The target was a PIN domain-containing protein from Cyanophyceae. Its site was mostly helical, a hydrophobic patch bordered by charged residues and a short loop, and the binder was an antibody Fv. All structures and binding outcomes here were computed predictions, not measurements.

Target: MRRVFADTGYWVALLNPKDELHQKARDISKQMDSLYIFTSEMVLAEVLNDFSKRGAFFRQAAIELIESLYNHPNVTVIQQPDYRVWVKQP

Starting design: VH: EVQLVESGGGLVQPGKSLKLSCEASGFTFSHFDMHWVRQAPGRGLESVAYIDNGGRSIKYADAVKGRFTVSRDNAKNLLFLQMNILKSEDTAMYYCARFLIFSSYWGQGTMVTVSS VL: DIQMTQSPSSLPASLGDRVTINCQASQDIDDLLNWYQQKPGKAPKLLIYYADNLADGVPSRFSGSGSGRDSSFTISSLESEDIGSYYCQQLYALPVTFGPGTKLEIK

Folding the sequences together gives this model.
Amino acid sequence: MRRVFADTGYWVALLNPKDELHQKARDISKQMDSLYIFTSEMVLAEVLNDFSKRGAFFRQAAIELIESLYNHPNVTVIQQPDYRVWVKQP
Amino acid sequence: EVQLVESGGGLVQPGKSLKLSCEASGFTFSHFDMHWVRQAPGRGLESVAYIDNGGRSIKYADAVKGRFTVSRDNAKNLLFLQMNILKSEDTAMYYCARFLIFSSYWGQGTMVTVSS
Amino acid sequence: DIQMTQSPSSLPASLGDRVTINCQASQDIDDLLNWYQQKPGKAPKLLIYYADNLADGVPSRFSGSGSGRDSSFTISSLESEDIGSYYCQQLYALPVTFGPGTKLEIK
Repeated sequence: MRRVFADTGYWVALLNPKDELHQKARDISKQMDSLYIFTSEMVLAEVLNDFSKRGAFFRQAAIELIESLYNHPNVTVIQQPDYRVWVKQP
Repeated sequence: EVQLVESGGGLVQPGKSLKLSCEASGFTFSHFDMHWVRQAPGRGLESVAYIDNGGRSIKYADAVKGRFTVSRDNAKNLLFLQMNILKSEDTAMYYCARFLIFSSYWGQGTMVTVSS
Repeated sequence: DIQMTQSPSSLPASLGDRVTINCQASQDIDDLLNWYQQKPGKAPKLLIYYADNLADGVPSRFSGSGSGRDSSFTISSLESEDIGSYYCQQLYALPVTFGPGTKLEIK
């Protein structure tokens, strides 16, 4: 199975029907069961922030996508360490 | 998987009240806006009520304003529709629904019949 | 509330026909319009989103077009499984509203 990293641009294209690459992103997403997909918490936070500015229907679409990614067996969301849990911060 | 299950329908007399419930599962209910939609027998779909994820923004169809109240309990994953002063025109299948741009989820519906 | 209309209300058609259903909004709704198919006794199924985008798993014979106040839905070659009722839905303003529906029947 191929391993790919999905960045903010991919998720934005998938969620925005007016994006120039929307159809390409949809075609790629139909292959998710045949791919190992990596993304990051920072990427997903950027996506949610962007789509929250576009109204309730787009915000909720972003939330649904993000929840599905955390539950998908072929998707790994790379986590940034929270140093405040392990060490004091200034 | 997303599941929405309505309950509380039945036969009631005009002028009486009925409370519908919708139990949500398979998603984080408190993150999503919810809708009630009804369909009279042999008729089309009609939005009844909208409630945002926090219960702060609520909208009603003109035909039910002042008679129906939508609410939610995010801790129990429940959506409610309190229907007061029921009329024969309110006879319909009532669906709870979650609408997004590129997806929609509907319950199976609960039938409300308002008849003398 | 945004008022939605559809035409025709009933559409008898033959297998293989190209059928078109029109939807009009009482105001500009941009491209925020979805199309649904409903079979008897079933919840509606999303076919077209955002005016002209095909939902996943929906056959390519279905299409949508339009923006602003006027939208249309087309089946390029009618199949027997396409019998049912069709609704447009606006998502521009709350509450969301539906067209009155079009009943598609085989002649």

Numbering runs sequentially along each chain. Binder residues are marked VH or VL, and unmarked residues belong to the target. At the start, CDR-H3 and CDR-L3 covered the patch around F57, F58 and A61. VH met R59, Q60, E64 and E67 on one side, while VL met P17, K18 and R26 on the other.

## Round 1

VH F32W and VH D33E changed neighbours in CDR-H1. The phenylalanine had rested against Q60, I63 and E64, while the aspartate formed a salt bridge with R59 and hydrogen bonds to Q60. The pair was predicted to impair binding severely. No reliable pose emerged, perhaps because the larger side chains crowded the helix.

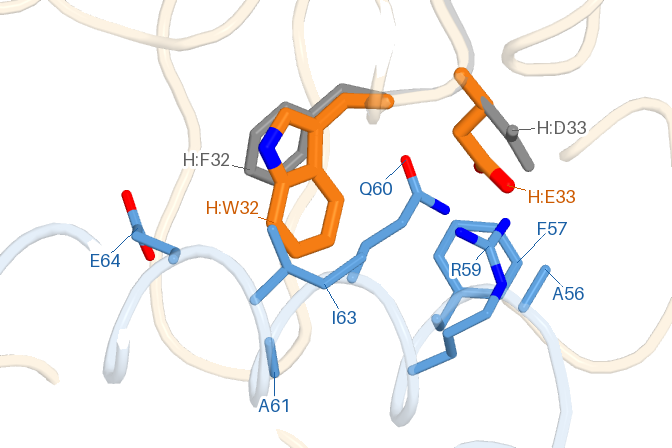
VH F32W and VH D33E overlaid on the parent's pose near R59, Q60 and I63, with old side chains gray, new ones orange and target residues blue. Throughout, dashed lines are the polar contacts of just the one model drawn; only those that persist from model to model count as bonds in the text.

## Round 2

VH D33K replaced the partner of R59, and VH L100F replaced a CDR-H3 leucine touching Q60, A61 and E64. The variant was a poorer predicted binder and could not be placed confidently. Repulsion from R59 or the added ring could have been responsible.

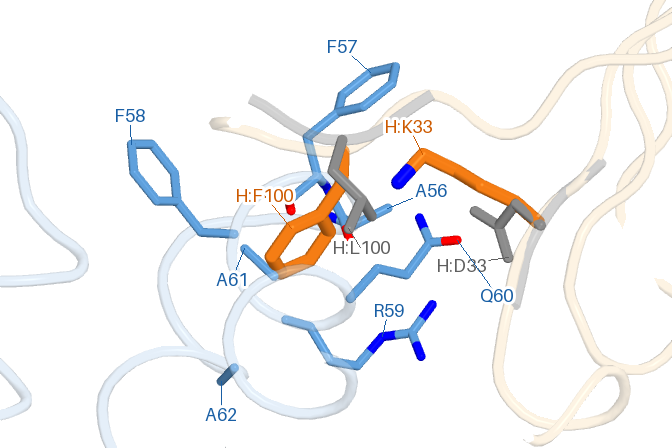
VH D33K and VH L100F overlaid on the parent's pose near R59, Q60 and A61.

## Round 3

VH L100Y and VH I101T altered the leucine over Q60, A61 and E64 and the isoleucine against F57 and F58. This made a far poorer predicted binder, with an uncertain pose. Crowding by tyrosine and loss of hydrophobic surface were both plausible causes.

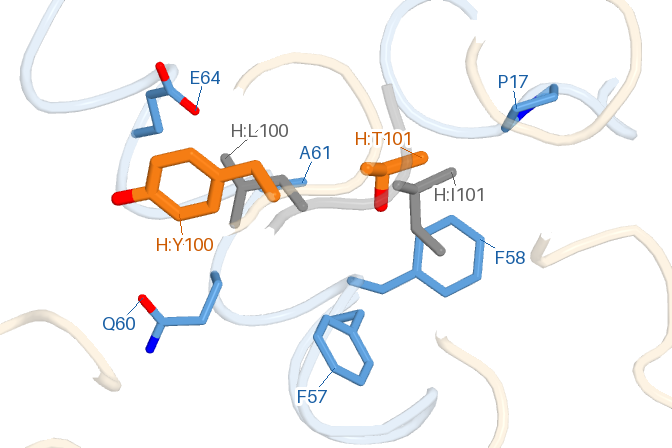
VH L100Y and VH I101T beside F57, F58, Q60 and A61.

## Round 4

VL D31F exchanged a CDR-L1 aspartate lying against K18. Predicted binding was about the same, and the parent was kept. The ring also lay against K18, while VL Y50 lost that contact and VH I101 reached A61, possibly an even trade.

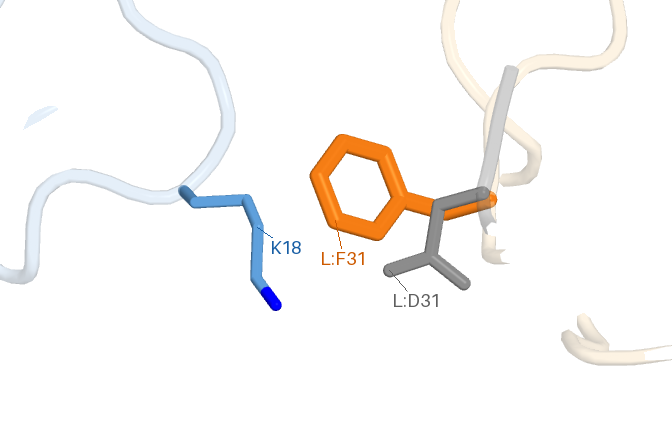
VL D31F beside K18.

## Round 5

VH D33V removed the carboxylate engaging R59 and Q60, and VH I101W enlarged the residue against F57 and F58. Together they were predicted to impair binding greatly. Without a dependable pose, lost polar bonds could not be separated from excess bulk.

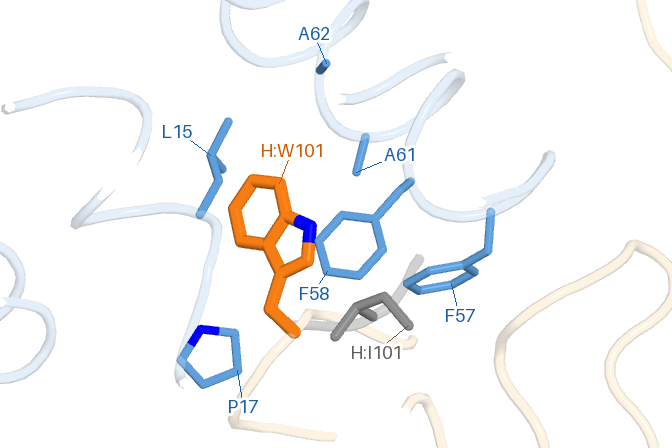
VH I101W near F57, F58 and A61.

## Round 6

VH L100N put an amide in place of the leucine touching Q60, A61 and E64. The result was a better predicted binder and became the parent. Asparagine kept the contacts with Q60 and A61 but no longer pressed on E64. Elsewhere, VL L32 reached F58 and VL D52 paired with K18, although some other packing was lost. A compact polar residue probably suited the edge of the charged E64 better than leucine did.

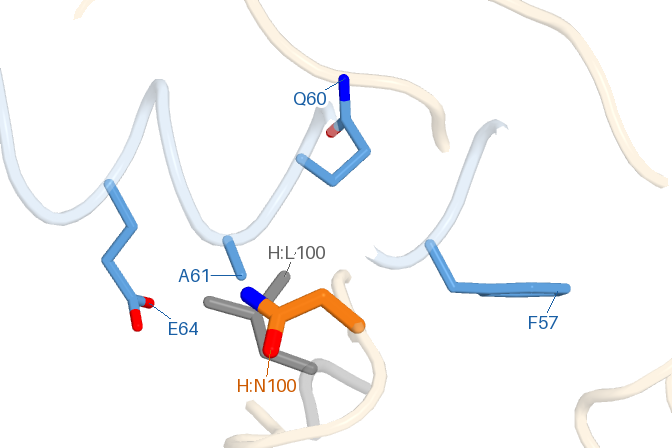
VH L100N near Q60, A61 and E64.

## Round 7

VH D33S shortened and neutralized the residue bonded to R59 and Q60. It was predicted to impair binding. The pose shifted, serine bonded to E64 instead, and VH T28 and VH H31 lost their hydrogen bonds to E67. The aspartate apparently held CDR-H1 in register along the helix.

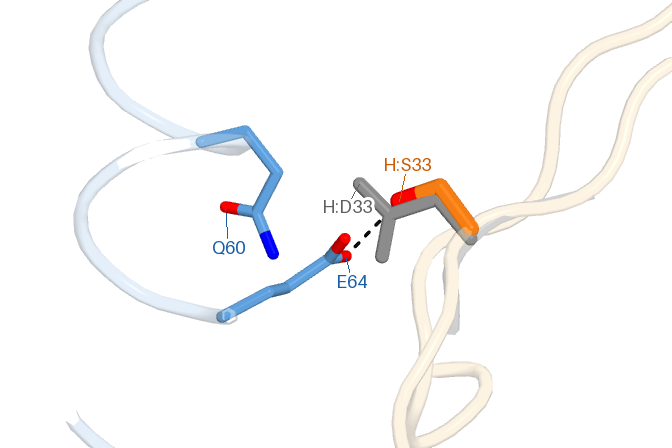
VH D33S near Q60 and E64, with the parent overlaid on the new pose.

## Round 8

VH N100S changed the asparagine on Q60 and A61, and VH F102L changed the ring touching L15, P17, F58 and A61. Predicted binding held roughly level, so the parent stayed. Serine added a hydrogen bond to E64, while leucine kept only L15 and A61. A polar gain may have offset a packing loss.

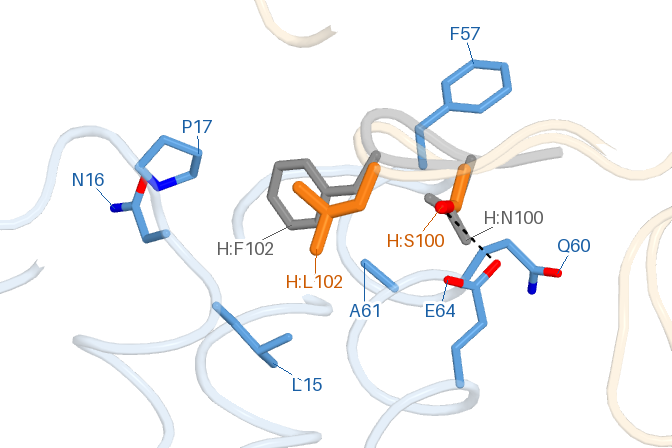
VH N100S and VH F102L near L15, P17, A61 and E64.

## Round 9

VL D31L replaced an aspartate that, in this parent, formed a salt bridge with K18. The variant was a poorer predicted binder. Leucine simply leaned against the lysine. It may have fitted this polar edge badly, but the contacts alone did not establish the cause.

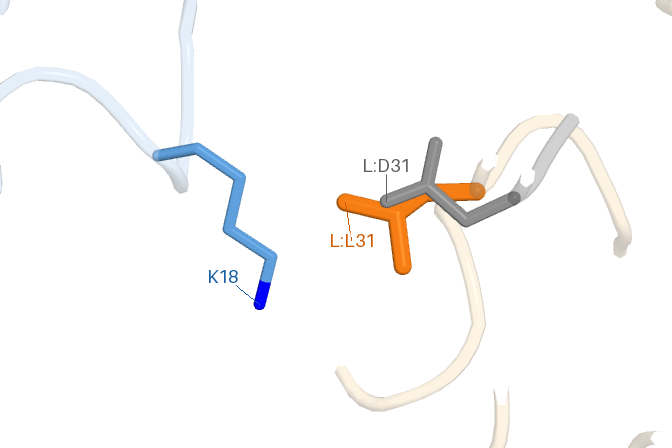
VL D31L beside K18.

## Round 10

VL L94D introduced a charge where a CDR-L3 leucine touched F57. Predicted binding barely changed, and the mutation was not kept. Aspartate still touched F57, as VH F99 now did too, suggesting that this position did not depend on being hydrophobic.

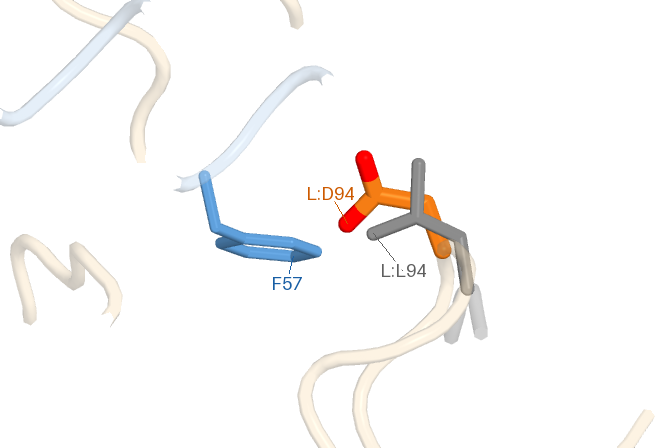
VL L94D beside F57.

## Round 11

VL L91S shrank another CDR-L3 leucine in contact with F57. A far poorer predicted binder resulted. Serine still reached the ring, but VL L94 no longer did. Leucine's nonpolar bulk probably helped shape the pocket around F57.

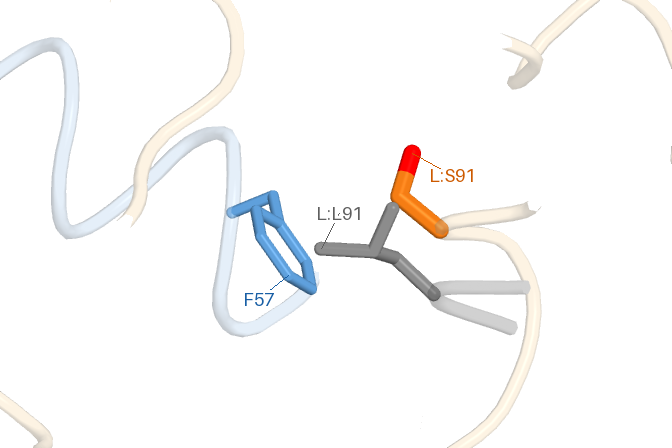
VL L91S beside F57.

## Round 12

VH F102W enlarged the ring on L15, P17, F58 and A61, while VL L91A trimmed the leucine on F57. The combination was predicted to impair binding sharply. Tryptophan retained only L15 and A61, and VL L94 again lost F57. This echoed round 11, though either mutation could have contributed.

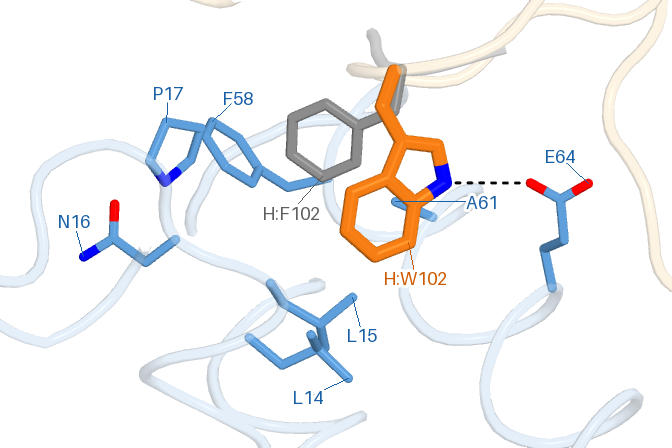
VH F102W near L15, P17, F58 and A61.

## Round 13

VH R98H replaced the CDR-H3 arginine that formed a salt bridge with E64. It gave a poorer predicted binder. Histidine made no lasting target contact, and VH D33 lost a hydrogen bond to Q60. Shorter and mostly neutral, histidine likely lacked both the reach and the charge to pair with E64.

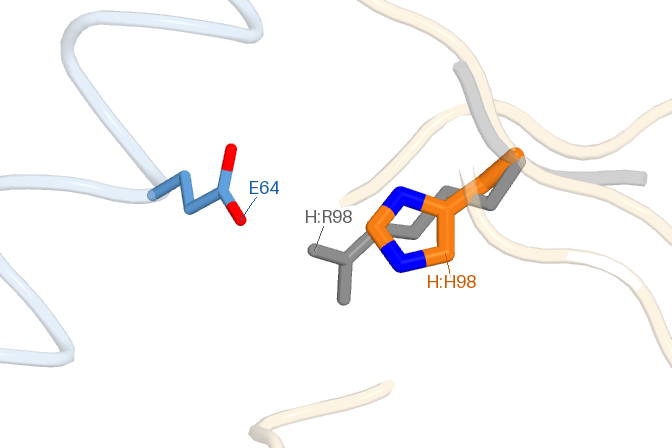
VH R98H near E64.

## Round 14

VH D33K reversed the charge engaging R59 and Q60, and VL V96E placed an acid where valine touched F57. The variant was a much poorer predicted binder, with no trustworthy pose. Lysine facing arginine and a carboxylate beside an aromatic ring were both possible liabilities.

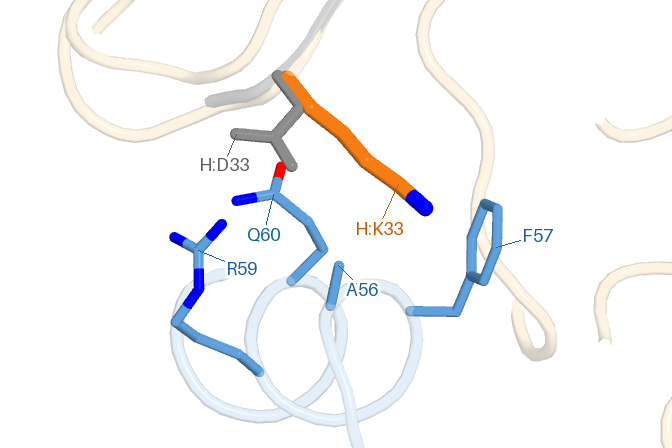
VH D33K overlaid on the parent's pose near R59 and Q60.

## Round 15

VH N100Y swapped the asparagine on Q60 and A61 for an aromatic residue. This single mutation was predicted to impair binding heavily. The pose was unresolved, but the result suggested too little room for a ring against the helix.

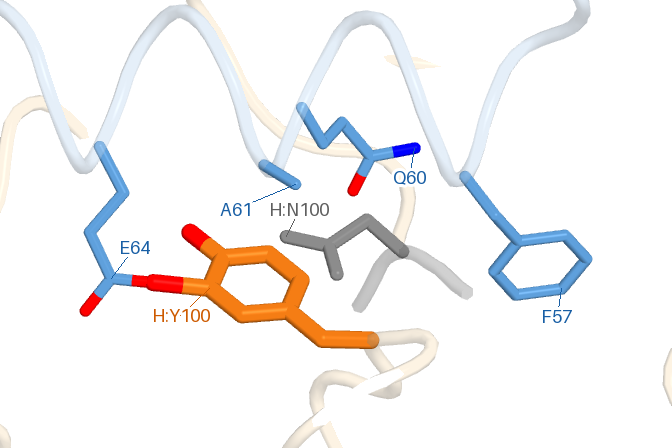
VH N100Y near Q60, A61 and E64.

## Round 16

VH H31R replaced a CDR-H1 histidine hydrogen-bonded to E67, and VL V96T replaced the CDR-L3 valine on F57. The pair was predicted to improve binding, and both were carried forward. Arginine formed a salt bridge with E67. Threonine, similar in shape to valine, stayed on F57, where VH F99 joined it. The new charge pair was a plausible source of the gain, but neither mutation was tested alone.

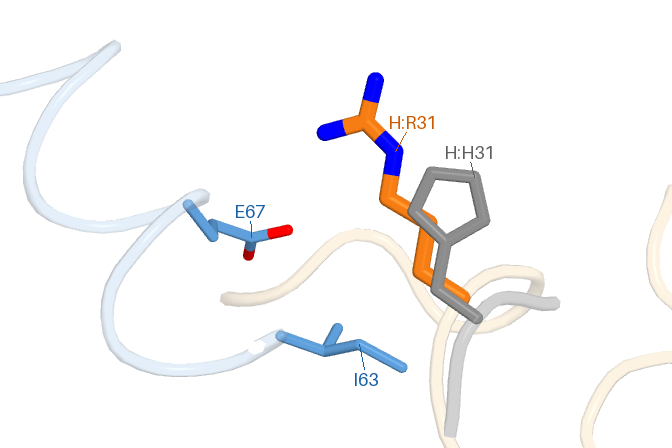
VH H31R near I63 and E67.

## Round 17

VL D31G removed the side chain forming a salt bridge with K18. The variant was a better predicted binder and became the parent. Glycine had no stable target contact. Framework residue VL Y49 gained packing with P17 and a hydrogen bond to H22, while some CDR-H3 contacts lapsed. Glycine may have let the loop settle differently, although the contacts gave no clear explanation. The salt bridge itself appeared dispensable.

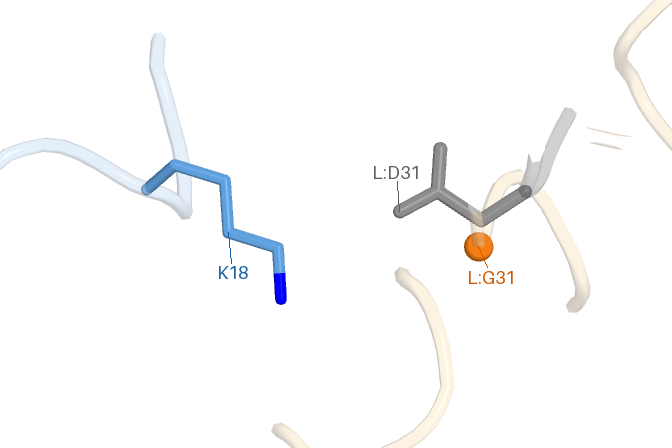
VL D31G near K18.

## Round 18

VH Y50F took the hydroxyl from a CDR-H2 tyrosine that grazed A56 and R59. VH N100L restored leucine where asparagine touched Q60 and A61 and by now hydrogen-bonded to E64. The outcome was a far poorer predicted binder. Phenylalanine made no consistent contact, leucine pressed on Q60, A61 and E64, and VH S103 also lost its bond to E64. Depriving that glutamate of polar partners fitted round 6, though a cost from VH Y50F could not be excluded.

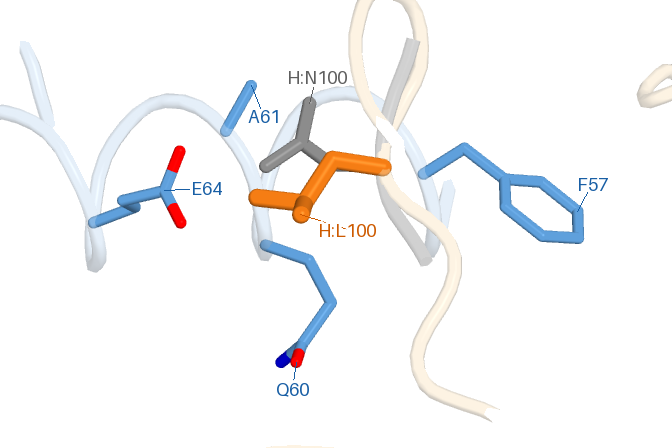
VH N100L near Q60, A61 and E64.

## Final design

The best design came from round 17 and carried VH H31R, VH L100N, VL D31G and VL V96T. It was a far better predicted binder than the start, with a confidently modelled interface.

Final sequence: VH: EVQLVESGGGLVQPGKSLKLSCEASGFTFSRFDMHWVRQAPGRGLESVAYIDNGGRSIKYADAVKGRFTVSRDNAKNLLFLQMNILKSEDTAMYYCARFNIFSSYWGQGTMVTVSS VL: DIQMTQSPSSLPASLGDRVTINCQASQDIDGLLNWYQQKPGKAPKLLIYYADNLADGVPSRFSGSGSGRDSSFTISSLESEDIGSYYCQQLYALPTTFGPGTKLEIK

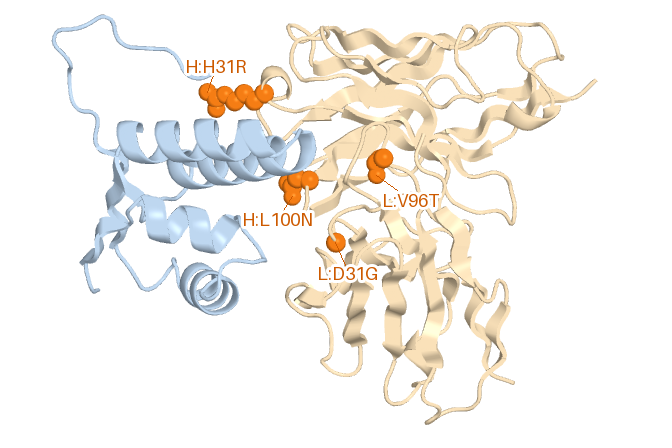
The final complex, with the target pale blue, the binder pale orange and side chains that differ from the start as orange spheres.

The predictions favored a hydrophobic centre with complementary charges around it. VH I101 and VL L91 supplied aliphatic bulk against F57, and VH F102 covered L15, P17 and A61. VL positions 94 and 96 were more forgiving, accepting aspartate and threonine respectively. Along the helix, the preferred arrangement was VH D33 facing R59 and Q60, VH R98 facing E64, VH R31 facing E67, and a small polar residue at VH position 100. On the other flank, VL Y49 and VL Y50 covered P17, VL D56 paired with R26 and K30, and glycine did best at VL position 31.

The changes to avoid, by these predictions, were replacing VH D33 or VH R98, shrinking VL L91, and putting leucine or an aromatic ring at VH position 100.